Interviewer: The target is a phage gp6-like head-tail connector protein from Microbulbifer: MIFDLALVKKQLIVDHSEEDEYIQSLCIAAEQAFNNYCSRTLFATDADLSGAPENAVLLTESIQLGAMVLVGSWYENREGGRKLPMPTRLLWDPYRWLNV

The starting antibody Fv is: VH: EVQLVESGPALVKPTQTLTLTCSFSGFSLSTDGNGVSWIRQPPGKALEWLALILNVSSYDYITYSSSLKTRLTISKDTSKSQVVLTMTNMDPVDTATYYCARATIDEEVLQMLLDLWGRGTLVTVSS VL: QPVLTQPPSASGTPGQRVTISCSGSSSLIGRNGLSWYQQVPGTAPKLLIYGNSIRPSGVPDRFSGSKSATSASLAISGLQSEDEADYYCAAFDVGVTPTFVFGGGTKLTVL

Where does it sit?

Designer: On a mostly helical surface. Heavy-chain loops cover the target's Gln11, Leu65, Val69 and Met86 to Leu90, while light-chain CDR3 meets Glu61, Ser62, Pro94 and Tyr95. H: and L: mark the antibody chains, each numbered sequentially; unprefixed residues belong to the target. All structures and binding effects here are computed predictions, not experimental findings.

Interviewer: If I introduce H:Glu107Gln + L:Pro98Tyr, does binding go down?

Designer: Yes, predicted binding drops sharply, leaving no reliable pose. H:Glu107 originally rests on Met86, and L:Pro98 on Glu61, Ser62 and Leu91. Tyrosine may be too bulky there, but either mutation could be responsible. The start remains the incumbent, our best so far.

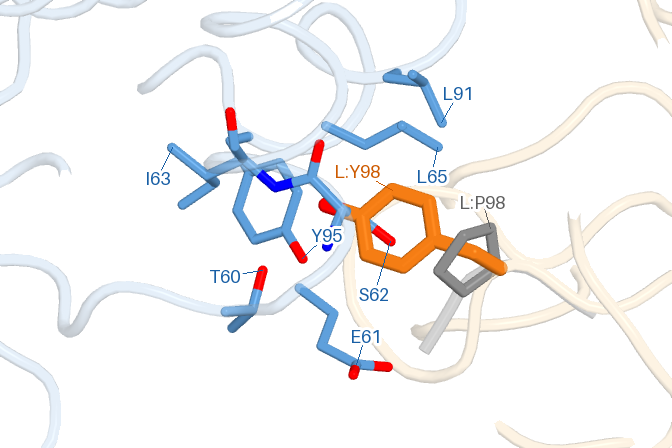
L:Pro98Tyr overlaid on the earlier pose near Glu61, Ser62 and Leu91, with the old side chain gray, the new orange and target residues blue. Here and below, any dashes link polar atoms that lie close in one sampled model; the description keeps to bonds found in a majority of the models.

Interviewer: How does H:Tyr61Leu + H:Met112Phe change affinity?

Designer: Predicted affinity is about unchanged, so the incumbent stays. H:Leu61 gives up the tyrosine's packing on Leu65 and Val69, while H:Phe112 settles against Leu90, which methionine only grazes. Loss and gain may cancel.

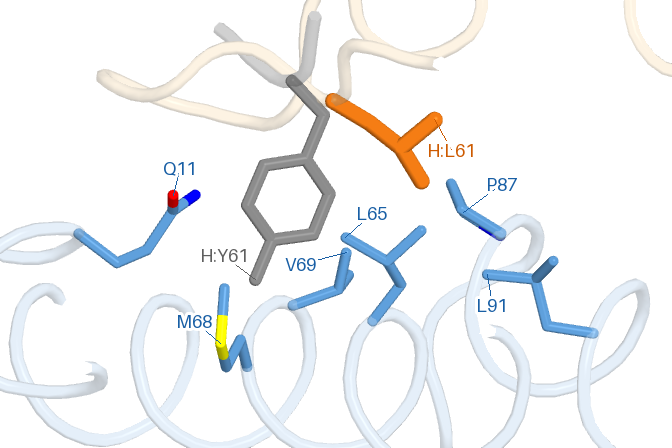
H:Tyr61Leu beside Leu65 and Val69.

Interviewer: Does H:Ile105Glu + L:Thr97Arg tend to improve or spoil binding?

Designer: It spoils predicted binding badly and is discarded, with no dependable pose. H:Ile105 lies against Met86, Pro87 and Leu90, a greasy patch probably hostile to charge. Arginine also replaces the threonine that hydrogen-bonds to Glu61, so blame cannot be assigned.

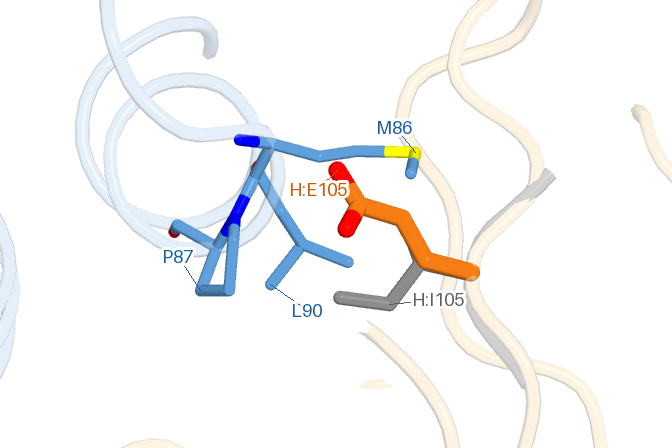
H:Ile105Glu overlaid on the earlier pose by Met86, Pro87 and Leu90.

Interviewer: Is complex formation favoured or disfavoured by H:Leu54Lys + H:Met112Val?

Designer: Strongly disfavoured in the model, which finds no convincing placement, so we keep the incumbent. Lysine puts a charge where H:Leu54 touches nonpolar Pro87, a plausible cost, though shortening H:Met112 near Leu90 could contribute.

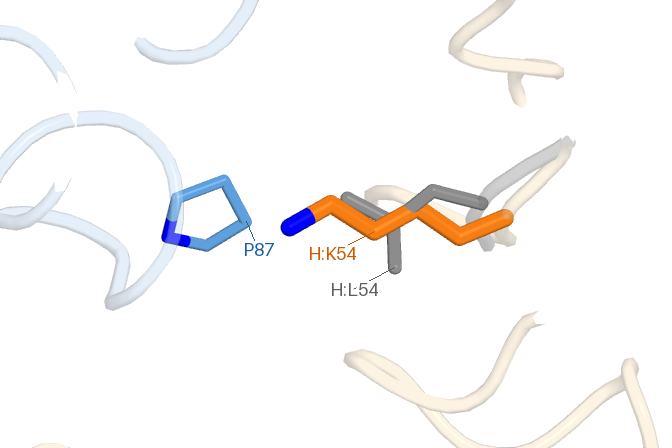
H:Leu54Lys overlaid on the earlier pose next to Pro87.

Interviewer: Predict the consequence of L:Gly95Leu for target engagement.

Designer: Probably stronger engagement, making this the incumbent. Glycine offers a backbone hydrogen bond to Tyr95; leucine instead lays a hydrophobic side chain against the rings of Pro94 and Tyr95. L:Arg31 also gains hydrogen bonds to the Pro94 and Arg96 backbone, despite approaching the like-charged Arg40.

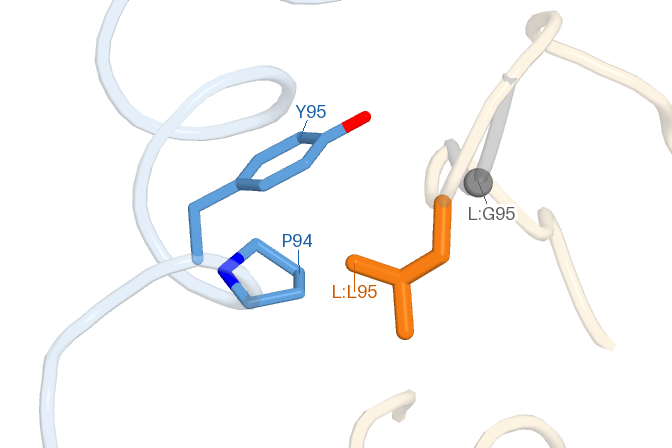
L:Gly95Leu with Pro94 and Tyr95.

Interviewer: With H:Ser58Pro + L:Val96Gly, does binding go down?

Designer: No, predicted binding goes up, and both carry forward. H:Ser58 has no stable contact in the incumbent, whereas proline meets Gly72 and Glu76 and may stiffen the loop. L:Gly96 loses the backbone bond to Glu61 but keeps those to Ser62 and Tyr95, which need no side chain.

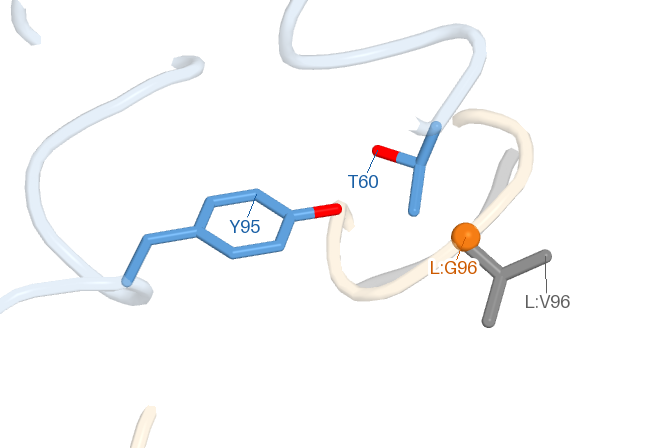
L:Val96Gly near Thr60 and Tyr95.

Interviewer: What does H:Tyr59Phe + L:Asn32Leu do to affinity?

Designer: It raises predicted affinity, and becomes the incumbent. H:Phe59 retains the tyrosine's contacts with Gln11 and Met68 and adds Leu65 and Val69, suggesting that this hydrophobic surface suits a ring without a hydroxyl. H:Asp32 also reaches Pro87. L:Asn32 skims Pro94 and its replacement finds no steady partner here, but their separate effects are unknown.

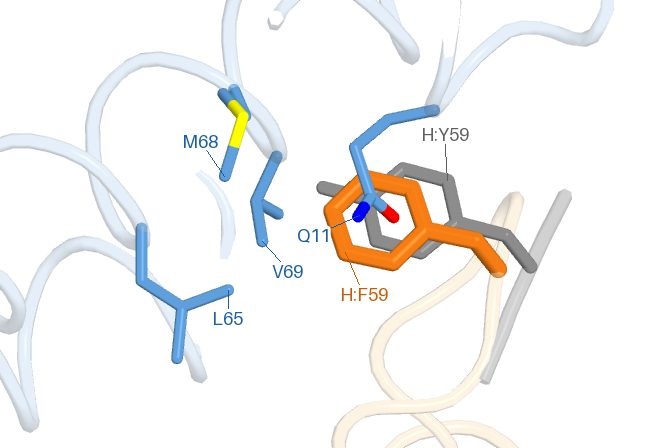
H:Tyr59Phe among Gln11, Leu65, Met68 and Val69.

Interviewer: Does H:Val56Thr improve or spoil binding?

Designer: Neither, by prediction, so valine stays. Threonine has a similar branched shape and touches Val69 and Pro87 just as valine does, apparently without a penalty for its hydroxyl.

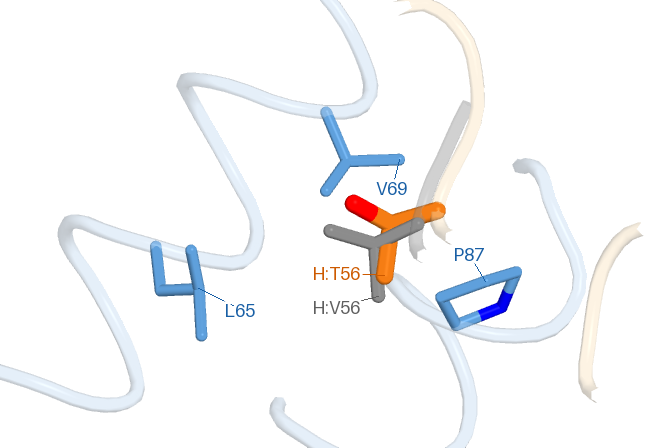
H:Val56Thr beside Val69 and Pro87.

Interviewer: Does H:Met112Ala + L:Arg31Tyr favour the complex?

Designer: The model heavily disfavours it, and the incumbent stands. L:Tyr31 merely brushes Pro94, losing arginine's hydrogen bonds to the target backbone and its contact with Leu98. H:Ala112, like methionine, hardly reaches Leu90, but H:Ile105 slips off Pro87, so heavy-chain CDR3 may suffer too.

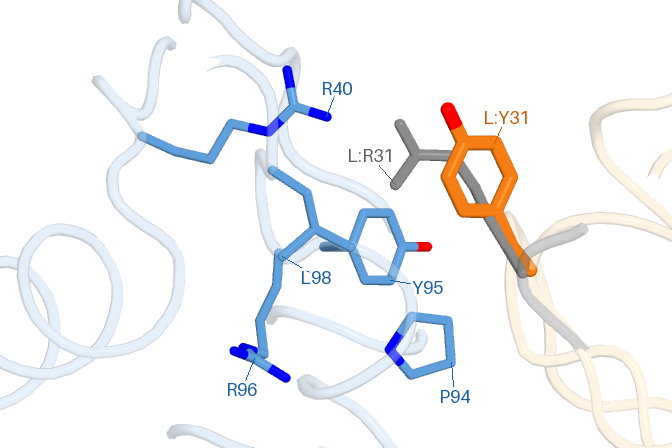
L:Arg31Tyr near Arg40, Pro94, Arg96 and Leu98.

Interviewer: Predict engagement after H:Phe59Gly + L:Leu95Gly.

Designer: Probably weaker, so neither is kept. H:Gly59 abandons Leu65, Met68 and Val69, and L:Gly95 surrenders the packing on Pro94 and Tyr95. New contacts from H:Pro58 to Leu12 and L:Pro98 to Leu91 apparently cannot replace that hydrophobic cover.

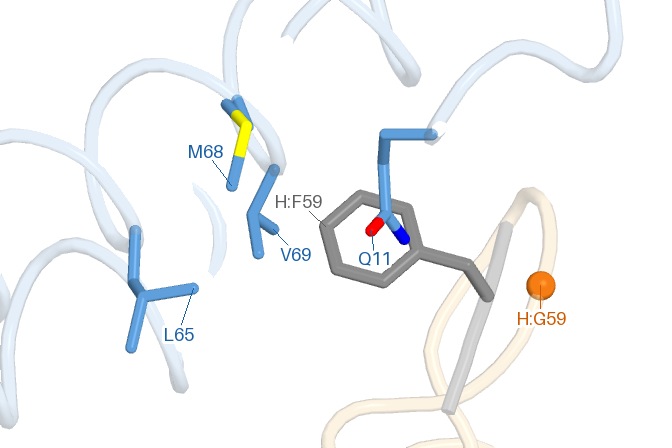
H:Phe59Gly with Gln11, Leu65, Met68 and Val69.

Interviewer: If I introduce H:Ser57Gly + H:Met112Leu, does binding drop?

Designer: No, predicted binding rises, and this becomes the incumbent. Direct contacts explain little: H:Gly57 loses serine's faint touch on Val69, and H:Leu112 stays as marginal to Leu90 as methionine. However, H:Pro58 gains Val69 and H:Phe59 gains Leu12, so glycine may let that loop settle better.

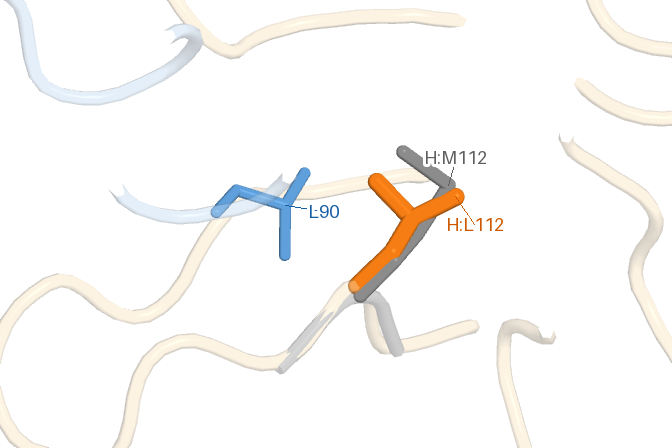
H:Met112Leu near Leu90.

Interviewer: How does L:Val94Thr + L:Gly96Pro change affinity?

Designer: Predicted affinity holds steady, and the incumbent remains. L:Thr94 preserves valine's backbone bonds but not its packing on Leu91 and Pro94. L:Pro96 keeps bonding to Ser62, loses the bond to Tyr95 and gains contact with Thr60, perhaps offsetting the losses.

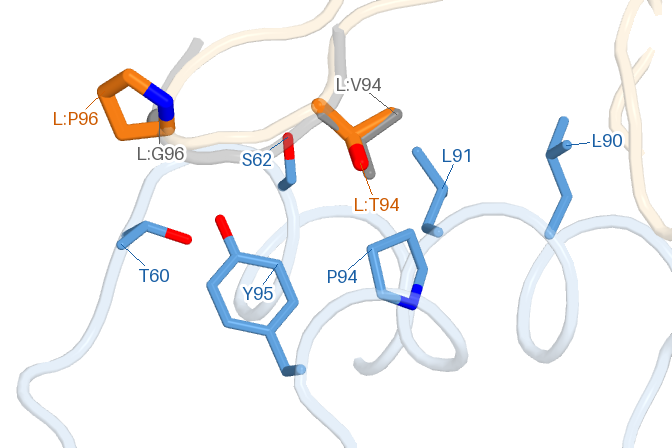
L:Val94Thr + L:Gly96Pro by Thr60, Ser62, Leu91, Pro94 and Tyr95.

Interviewer: Does H:Leu110Phe + L:Arg31Tyr help or harm binding?

Designer: It harms predicted binding and is set aside. H:Leu110 spans Arg89, Leu90 and Asp93; the larger ring keeps Arg89 but trades the others for Met86. H:Glu107 loses its salt bridge to Arg89. L:Tyr31 rests on Pro94 but again lacks arginine's hydrogen bonds, so both sites may contribute.

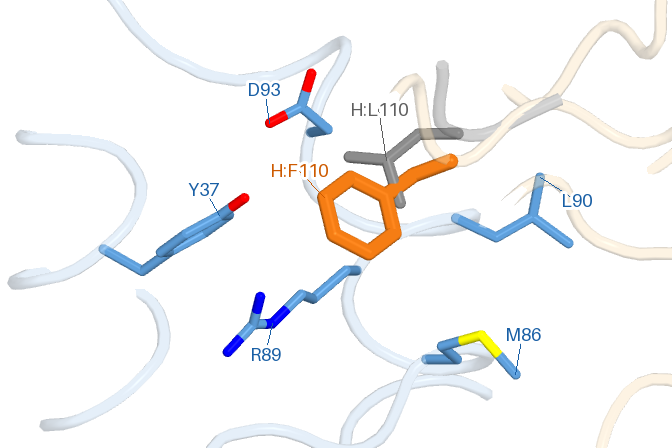
H:Leu110Phe among Met86, Arg89, Leu90 and Asp93.

Interviewer: Is complex formation favoured by H:Asp60Gly + L:Phe92Thr?

Designer: It is strongly disfavoured in the prediction, and we keep the incumbent. H:60 only grazes Gln11 either way, while L:Thr92 loses phenylalanine's contact with Leu90, probably because it is too short. Glycine could also loosen its loop, since H:Pro58 leaves Val69 and H:Phe59 leaves Leu65.

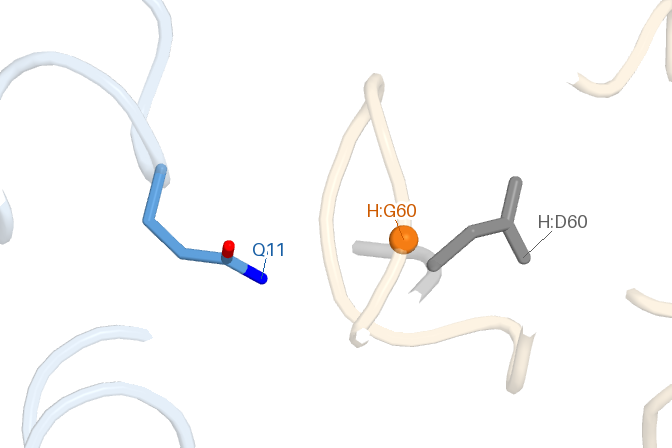
H:Asp60Gly next to Gln11.

Interviewer: Predict the effect of H:Glu107Ile + L:Thr97Gly on engagement.

Designer: Probably much weaker engagement, so neither carries forward. H:Ile107 keeps Met86 but cannot form the salt bridge with Arg89. L:Gly97 loses threonine's hydrogen bond and packing with Glu61, and neighbouring L:Gly96 lets go of Ser62, suggesting a less securely seated loop.

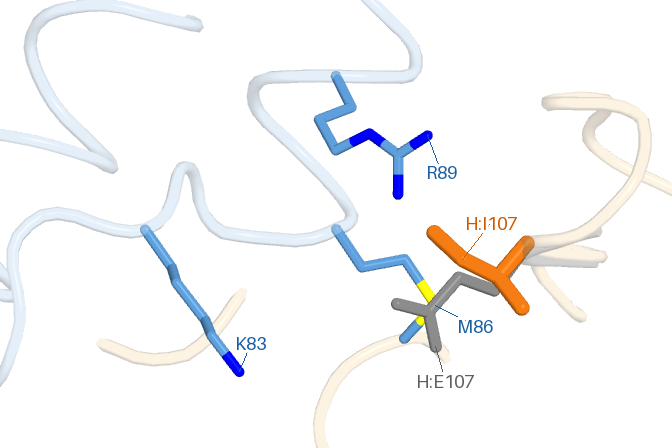
H:Glu107Ile near Lys83, Met86 and Arg89.

Interviewer: Does binding go down with H:Glu107Thr + L:Gly30Tyr?

Designer: No, predicted binding holds, and the incumbent stays. H:Thr107 also keeps Met86 and loses Arg89, while L:Tyr30 leans on Leu98, which glycine scarcely reaches. Either the tyrosine compensates or the salt bridge matters little, which casts suspicion on L:Thr97Gly in the previous design.

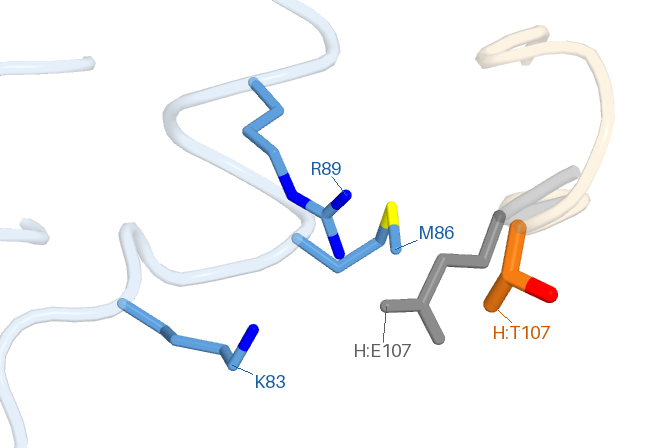
H:Glu107Thr near Lys83, Met86 and Arg89.

Interviewer: How does H:Phe59Gly + L:Thr97Phe change affinity?

Designer: It lowers predicted affinity and is not kept. Removing the ring at H:59 uncovers Leu12, Leu65, Met68 and Val69. L:Phe97 still touches Glu61 but has no hydroxyl to bond with it. Both losses plausibly matter.

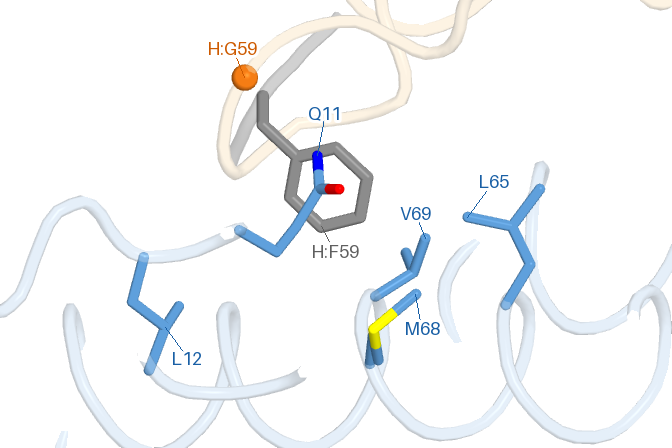
H:Phe59Gly with Gln11, Leu12, Leu65, Met68 and Val69.

Interviewer: Which design is best overall?

Designer: The one carrying H:Ser57Gly + H:Ser58Pro + H:Tyr59Phe + H:Met112Leu + L:Asn32Leu + L:Gly95Leu + L:Val96Gly. It has a confidently modelled interface, where L:Leu32 now rests on Pro94, and is predicted to bind far better than the start: VH: EVQLVESGPALVKPTQTLTLTCSFSGFSLSTDGNGVSWIRQPPGKALEWLALILNVGPFDYITYSSSLKTRLTISKDTSKSQVVLTMTNMDPVDTATYYCARATIDEEVLQLLLDLWGRGTLVTVSS VL: QPVLTQPPSASGTPGQRVTISCSGSSSLIGRLGLSWYQQVPGTAPKLLIYGNSIRPSGVPDRFSGSKSATSASLAISGLQSEDEADYYCAAFDVLGTPTFVFGGGTKLTVL

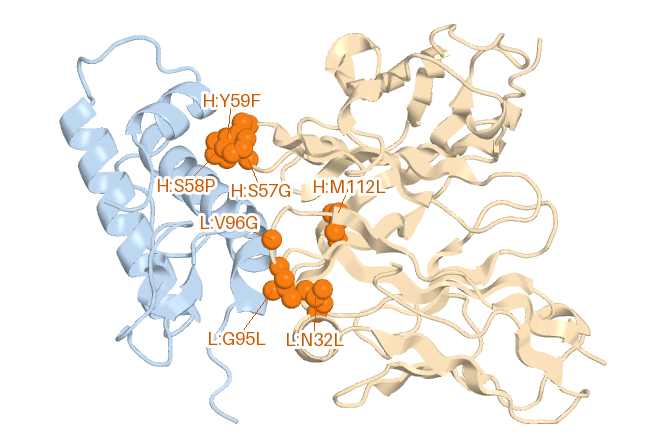
The final complex, with the target pale blue, the binder pale orange and side chains differing from the start as orange spheres.

Interviewer: What does this target want from a binder?

Designer: The predictions favour hydrophobic cover: phenylalanine at H:59 against Leu12, Leu65, Met68 and Val69; leucine at L:95 against Pro94 and Tyr95; and H:Ile105, H:Leu110 and L:Phe92 around Leu90. They also favour glycine and proline at H:57 and H:58, and polar anchors from L:Thr97 to Glu61, L:Arg31 to the target backbone, and light-chain CDR3 backbone to Ser62. H:56 accepts valine or threonine, and the salt bridge from H:107 may be replaceable.

They argue against charges facing Pro87, stripping H:59 or L:95 to glycine, shrinking L:92 or H:112 to small residues, tyrosine at L:31 or L:98, and losing the hydroxyl at L:97. Most of this evidence comes from paired mutations; only the gain from L:Gly95Leu and the tolerance of H:Val56Thr are isolated.